Engineer: A phenylalanine sits in a loop of our target, a universal stress protein from Deferribacterales. The target sequence is: MSYKHILSLTDFSEYSKKAVEEAATIARCQGSKLTIMHVAHDQSQFQLYINENQYKDIKKKIDVEIEEKFSKLEEEIPVLKELEWESYVRRGTPYIESLYEMENGNYDLVVLGSHGEGGFKRIVHGSTAGKILRHSPISVLITKI

The starting binder, a 63-residue minibinder, is: ERIALLRNREARKRLRRLLEKFANDPNGARAVRAVLEVLEESDDPSVVSQEMMRAMREFLAQQ

A model of the two together, with the target as the first chain:
């Protein structure tokens, strides 16, 4: 079986970057298209405390930081230099936006990082991996380590 | 709006509840830091604005 278009999810943590590296290795070996996606938090809830110009500034600062993190990925994950990949950003709740992308895109594999049972309870309280596993319309690869 | 004139205590409670929602978001600290930076650039010396920035600094220190 070969995958044609792999979706790799990242929050730019070390765990997610290892998942991106595995997705990239698979994509290179199979000639797959690779999309690396980040779901940014929706800052609209702060609109009660800030004016419209401040909200625009906040969004811009976050967008710039995300672009910088994507620009570093090829240095951090050298296999990315050996294939065609694209970055993509959605805004909202991670599992919701991820499932929407899987349902409305042409992906046949989603790759995301795992958590250790004892070490990542704060990170897993969204249970993004669990919700994706239960509801994914496509194959799911969860990487350990 | 008139709600912005609410007592300082209620504004702090609402902000802390909002910040708690971000505690489980992998990029929550990034969002709060961006908000804090924009507020710190603001020329608003109000007690409410200062209390909001203090709460955000405390949140960031715990991340």
């Amino acid at each position: 079986m070969s995958y044609k278009h792999i979706l790799s999810l990242t929050d730019f943590s070390e765990y997610s970057k290892k998942a991106v590296e595995e997705a990239a290795t698979i994509a290179r070996c199979q000639g797959s298209k690779l999309t690396i996606m980040h779901v940014a938090h929706d800052q609209s809830q702060f609109q009660l405390y800030i004016n419209e110009n401040q909200y625009k500034d906040i969004k811009k600062k976050i967008d710039v930081e995300i672009e910088e993190k994507f620009s570093k990925l090829e240095e951090e994950i050298p296999v990315l230099k050996e294939l065609e990949w694209e970055s993509y950003v959605r805004r909202g709740t991670p599992y919701i936006e991820s499932l929407y992308e899987m349902e409305n895109g042409n992906y046949d594999l989603v790759v995301l990082g795992s958590h250790g049972e004892g070490g990542f309870k704060r990170i897993v309280h969204g249970s993004t991996a669990g919700k994706i596993l239960r509801h994914s319309p496509i194959s799911v690869l969860i990487t350990k380590i | 709006e008139r709600i912005a004139l609410l007592r300082n205590r209620e504004a702090r409670k609402r902000l802390r509840r909002l910040l708690e929602k971000f505690a489980n978001d992998p990029n929550g600290a990034r969002a709060v830091r961006a908000v804090l930076e924009v507020l710190e650039e603001s020329d608003d010396p109000s007690v409410v604005s200062q209390e909001m920035m203090r709460a955000m600094r405390e949140f960031l220190a715990q991340q």

Analyst: Every structure and verdict here is computed, and no experiment supports them. The starting binder has no reliable placement on the target, so its contacts are unknown.

Engineer: Each step makes swaps in the binder and is compared with the baseline, our best design so far. What about L39Q and E41I in helix 2?

Analyst: The variant scores below the baseline. Its placement is also uncertain, so contacts cannot say why.

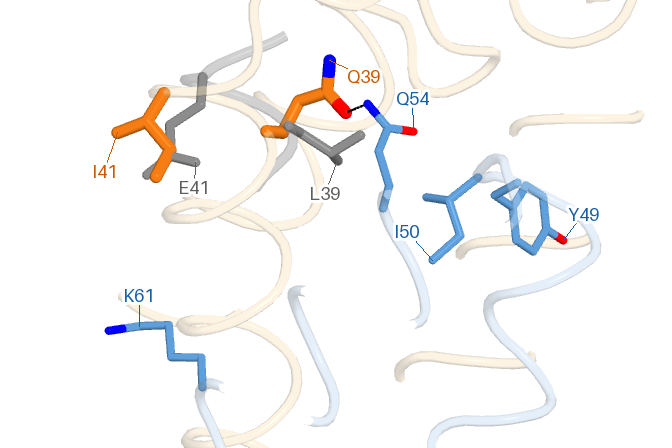
L39Q and E41I with target Y49, I50, Q54 and K61, showing old side chains in gray, new ones in orange and target residues in blue. Here and below, any dashes link polar atoms that lie close in one sampled model; only those that persist from model to model count as bonds in the text.

Engineer: And L15A in helix 1, with S42F in a loop?

Analyst: Predicted affinity is about unchanged. There is still no settled pose, and we keep the starting sequence.

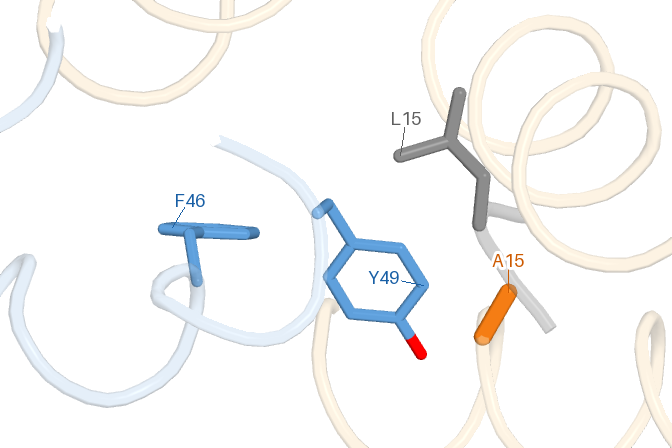
L15A with target F46 and Y49.

Engineer: Suppose we combine L18Y and F22L in helix 1, L39D in helix 2 and Q63D at the tail.

Analyst: That is a poorer predicted binder. Without a trustworthy pose, no particular swap can be blamed.

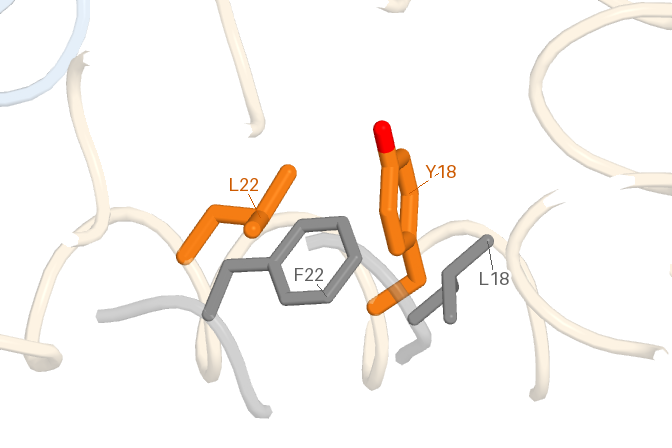
L18Y and F22L, with the old binder laid onto the new pose and no target residue near enough to draw.

Engineer: How about N27S and A31L, both in helix 2?

Analyst: The modelled interface improves greatly, and a definite pose appears. Binder L31 rests against target Q43, I62 and that loop phenylalanine, F46, while S27 grazes the target from H38 to H41. Leucine plausibly fills a hydrophobic space that alanine cannot, though the swaps share the credit. This becomes the baseline.

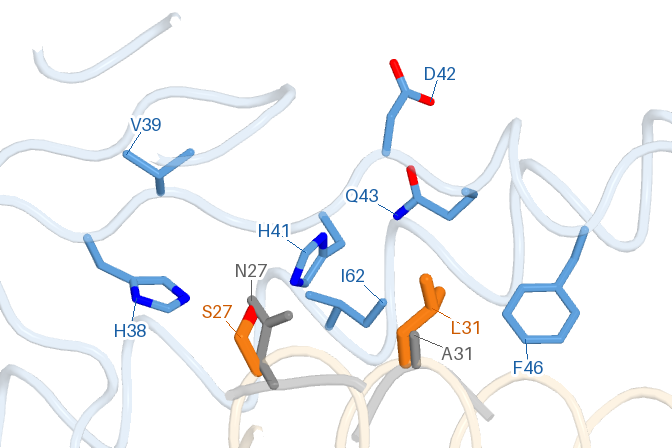
A31L and N27S with target H38, V39, H41, D42, Q43, F46 and I62.

Engineer: What do A11L and F22H do in helix 1?

Analyst: Binder A11 makes a backbone hydrogen bond to target Y49, and F22 lies against target H41 and F46. The swaps are predicted to destabilize the complex severely, and the pose dissolves. Histidine may be too polar beside F46, or leucine may fit badly near Y49.

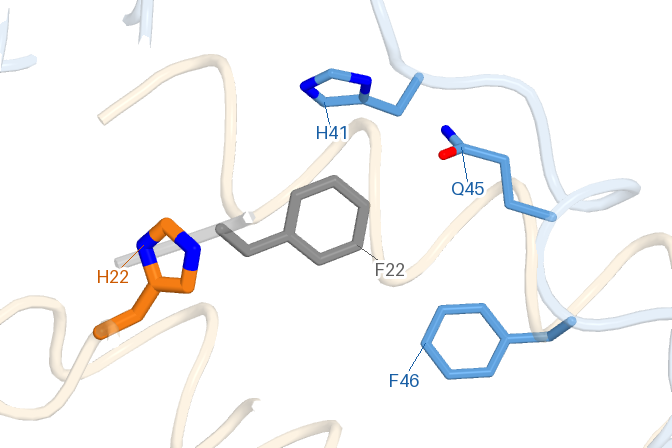
F22H laid onto the earlier pose, with target H41, Q45 and F46.

Engineer: And R30Y with V35L, in helix 2?

Analyst: Binder R30 hydrogen-bonds to the backbone of target D11 and leans on E65, but sits near the like charge of K69. V35 nestles against target F46 and I58. Predicted affinity decreases sharply, leaving no dependable pose. Either the rigid ring or the longer leucine might crowd the interface.

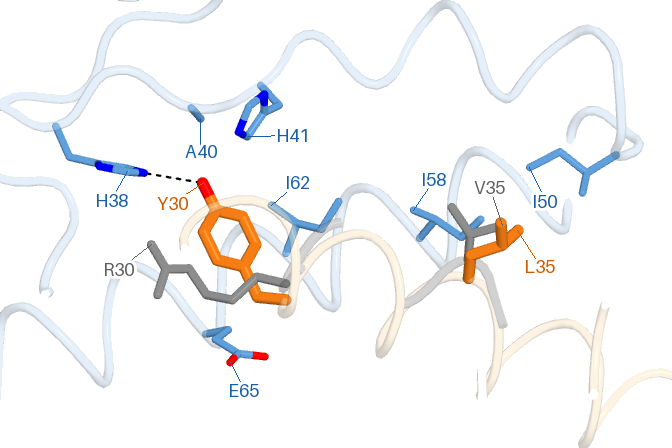
R30Y and V35L with target H38, A40, H41, I50, I58, I62 and E65.

Engineer: What about R30I with P45T?

Analyst: R30 has those same partners, and binder P45, in a loop, has no lasting target contact. This is a better predicted binder, and both swaps carry forward. I30 lies against target I62, E65 and K69, while T45 stays clear. Removing repulsion from K69 and adding hydrophobic contact probably helps, although tyrosine also removed the charge, so shape may matter too. Binder S27 gains a hydrogen bond to the target H41 backbone, L31 reaches target D42, and R33 forms a salt bridge with target E65. Binder S42 loses its bond to target Q54, and V47 and V48 leave target Y49.

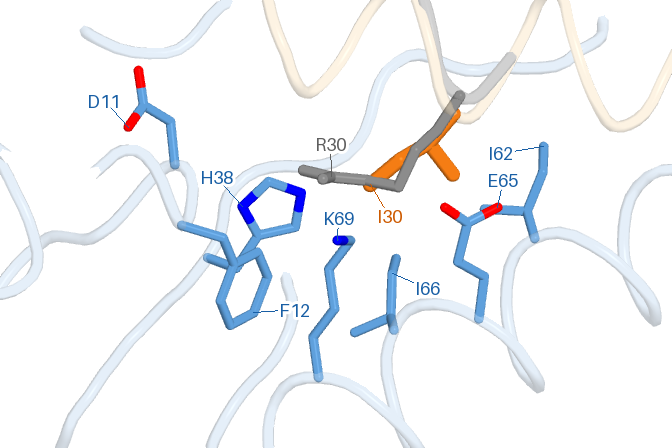
R30I with target D11, F12, H38, I62, E65, I66 and K69.

Engineer: How do E37L and L39E fare in helix 2?

Analyst: Binder E37 lies along target K61 and forms a salt bridge with it, while L39 only brushes target I50 and Q54. The variant scores far below the baseline and has no clear placement. Leucine cannot keep the salt bridge, and a new charge near I50 could add to the cost.

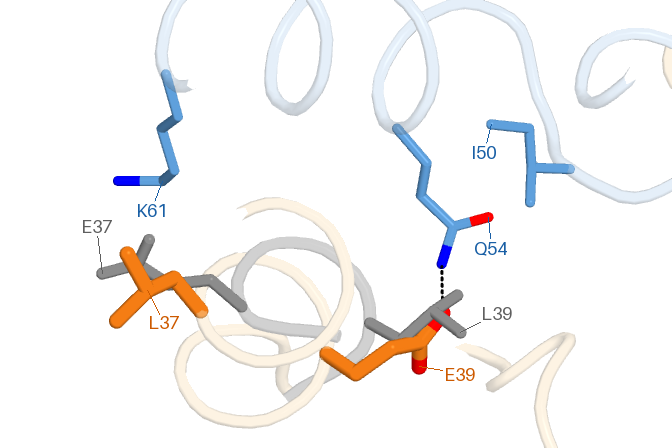
E37L and L39E with target I50, Q54 and K61.

Engineer: And L18T with L31P?

Analyst: Binder L18 touches target Q45 and F46, and L31 sits against target H41, D42, Q43 and F46. The modelled interface deteriorates drastically, with no credible pose left. Both swaps shrink side chains around F46, and proline, lacking a backbone NH, probably disrupts helix 2.

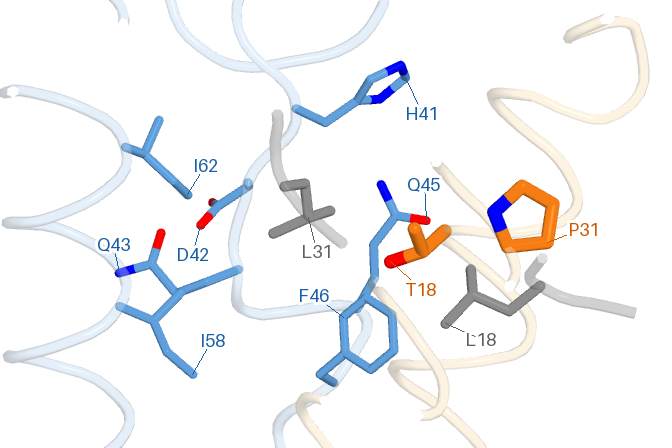
L31P and L18T laid onto the earlier pose, with target H41, D42, Q43, Q45, F46, I58 and I62.

Engineer: What happens with D25E and R33S?

Analyst: Binder D25, in the loop before helix 2, hydrogen-bonds to target H41, and R33 pairs with target E65. Predicted affinity decreases. E25 keeps its bond, but S33 loses the salt bridge. Binder S27 also trades its bonds to the target V39 and H41 backbone for one to the H41 side chain. Either loss could account for the decline.

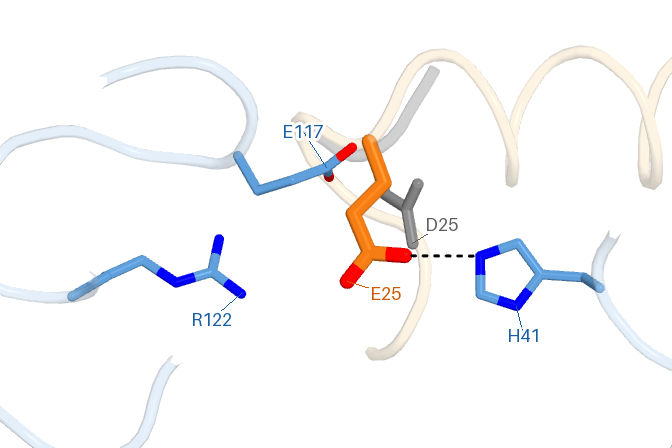
D25E with target H41, E117 and R122.

Engineer: Consider R12L, K21R and F22Y in helix 1, with M56L in helix 3.

Analyst: Binder R12 has no persistent partner, K21 skims target Q45, F22 meets target H41, Q45 and F46, and M56 rests on F46. The set is predicted to stabilize the complex and becomes the baseline. R21 now hydrogen-bonds to Q45, Y22 keeps a ring against H41 and F46, L56 only grazes F46, and L12 stays free. Arginine's reach may explain the gain, but no swap is isolated.

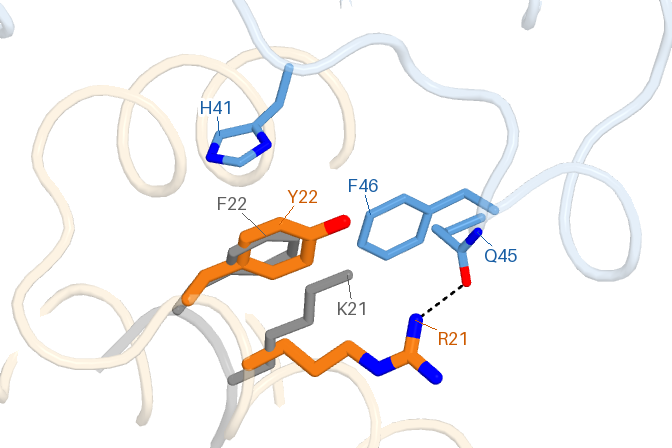
F22Y and K21R with target H41, Q45 and F46.

Engineer: What of A11R and V38T?

Analyst: Binder A11 has its backbone bond to target Y49, and V38, in helix 2, sits against target Q54, D57, I58 and K61. The variant scores about level, so the baseline stays. R11 keeps the bond, which needs no particular side chain. T38 retains only Q54 and I58, and binder E37 loses its salt bridge to K61. That cautions against blaming the E37L and L39E result on the bridge alone.

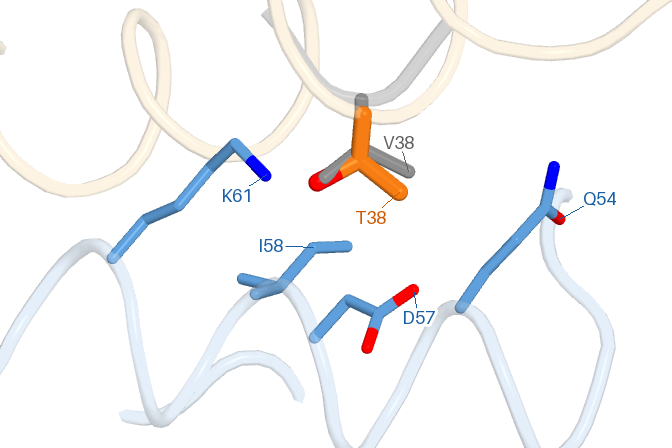
V38T with target Q54, D57, I58 and K61.

Engineer: And A11R paired with L18T?

Analyst: Binder A11 bonds to target Y49, and L18 touches target Q45 and F46. This is a poorer predicted binder. R11 keeps its bond, leans on Y49 and adds a bond to the target L48 backbone. T18 loses F46, however, and binder L31 loses target D42. Since A11R was tolerated alongside V38T, reduced cover for F46 is the likelier cause.

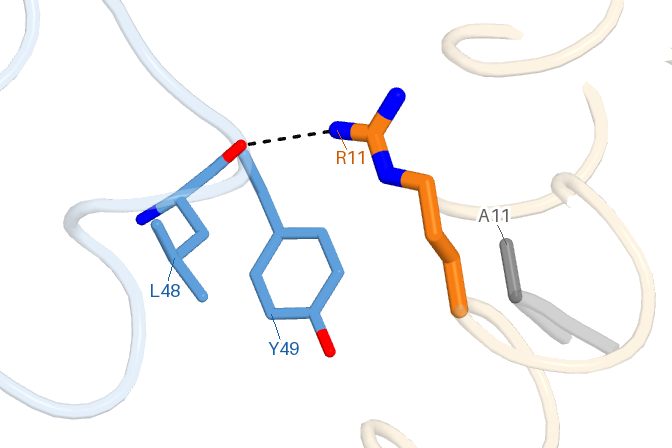
A11R with target L48 and Y49.

Engineer: How about P26L and A34M in helix 2?

Analyst: Binder P26 sits on target D11 and S13, and A34 lightly touches target I58, K61 and I62. Predicted affinity decreases steeply. L26 keeps the same partners, M34 presses against target K61, I62 and E65, and binder D25 settles against target H41. But binder I30, L31 and E37 lose packing with target I62, D42 and K61, respectively. Methionine may wedge the surfaces apart, or the helix may start less well without proline.

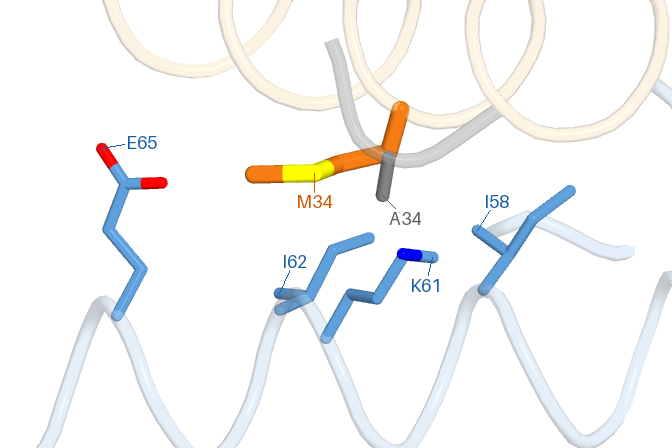
A34M with target I58, K61, I62 and E65.

Engineer: Take L19F, V35F, V38I and S42R together.

Analyst: Binder L19 just reaches target F46, and V35 touches F46 and I58. V38 meets target Q54, D57, I58 and K61, while S42 brushes Q54. These swaps are predicted to destabilize the complex greatly, and the placement becomes unreliable. Each adds bulk, so crowding seems likely. Enlarging V35 also accompanied the earlier collapse with R30Y, though it never changes alone.

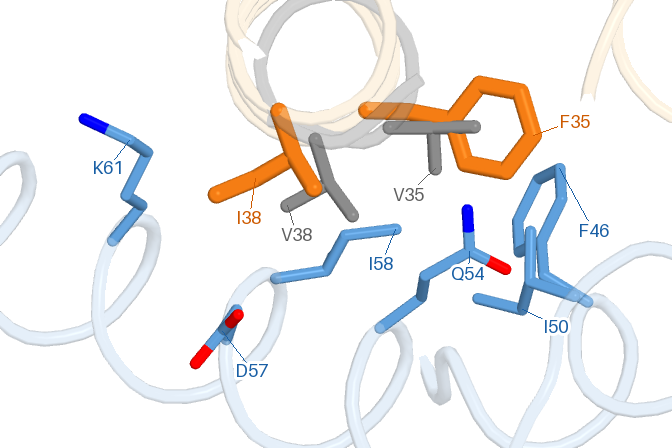
V38I and V35F with target F46, I50, Q54, D57, I58 and K61.

Engineer: And A23R with N24G, in the loop after helix 1?

Analyst: Neither original residue holds a target contact. The modelled interface is essentially unchanged, and the baseline stays. The replacements make no steady contact either, which probably explains the indifference.

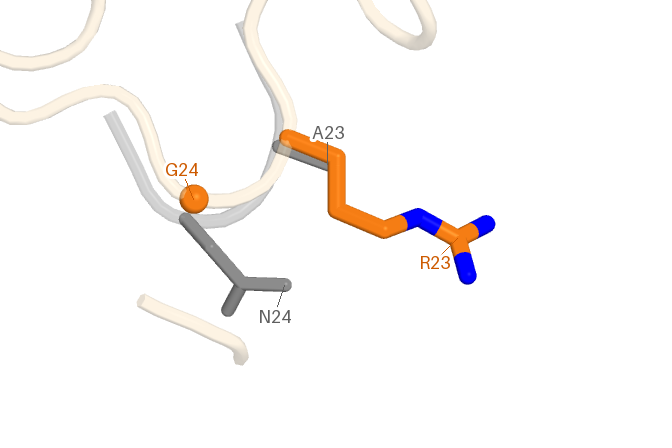
N24G and A23R, with no target residue near enough to draw.

Engineer: Which design is best overall?

Analyst: The one carrying R12L, K21R, F22Y, N27S, R30I, A31L, P45T and M56L. It scores far above the start, with a confidently modelled interface. Its sequence is: ERIALLRNREALKRLRRLLERYANDPSGAILVRAVLEVLEESDDTSVVSQEMMRALREFLAQQ

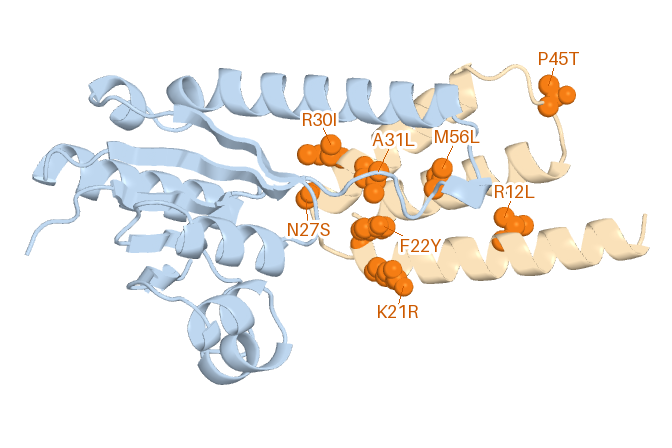
The whole final complex, with the target pale blue, the binder pale orange and side chains that differ from the start as orange spheres.

Engineer: So what does this target want from a binder?

Analyst: The predictions favor hydrophobic cover around target F46, from binder L15, L18, L31, V35 and an aromatic ring at position 22. Binder L15 and M52 pack against target Y49, which also takes backbone bonds from A11 and L15. Along the target's helix, they favor an uncharged isoleucine at binder position 30, near I62 and K69, and compact side chains at 34, 35 and 38.

Polar partners complete the modelled site. Binder R21 bonds to target Q45, D25 to H41, and S27 to the V39 and H41 backbone. Binder R33 pairs with target E65, and E37 and E41 with K61.

The predictions discourage extra bulk at binder positions 34 and 35, threonine at 18, histidine at 22 and proline at 31, while positions 23 and 24 appear tolerant. Because the swaps come in groups, each of these preferences remains an inference.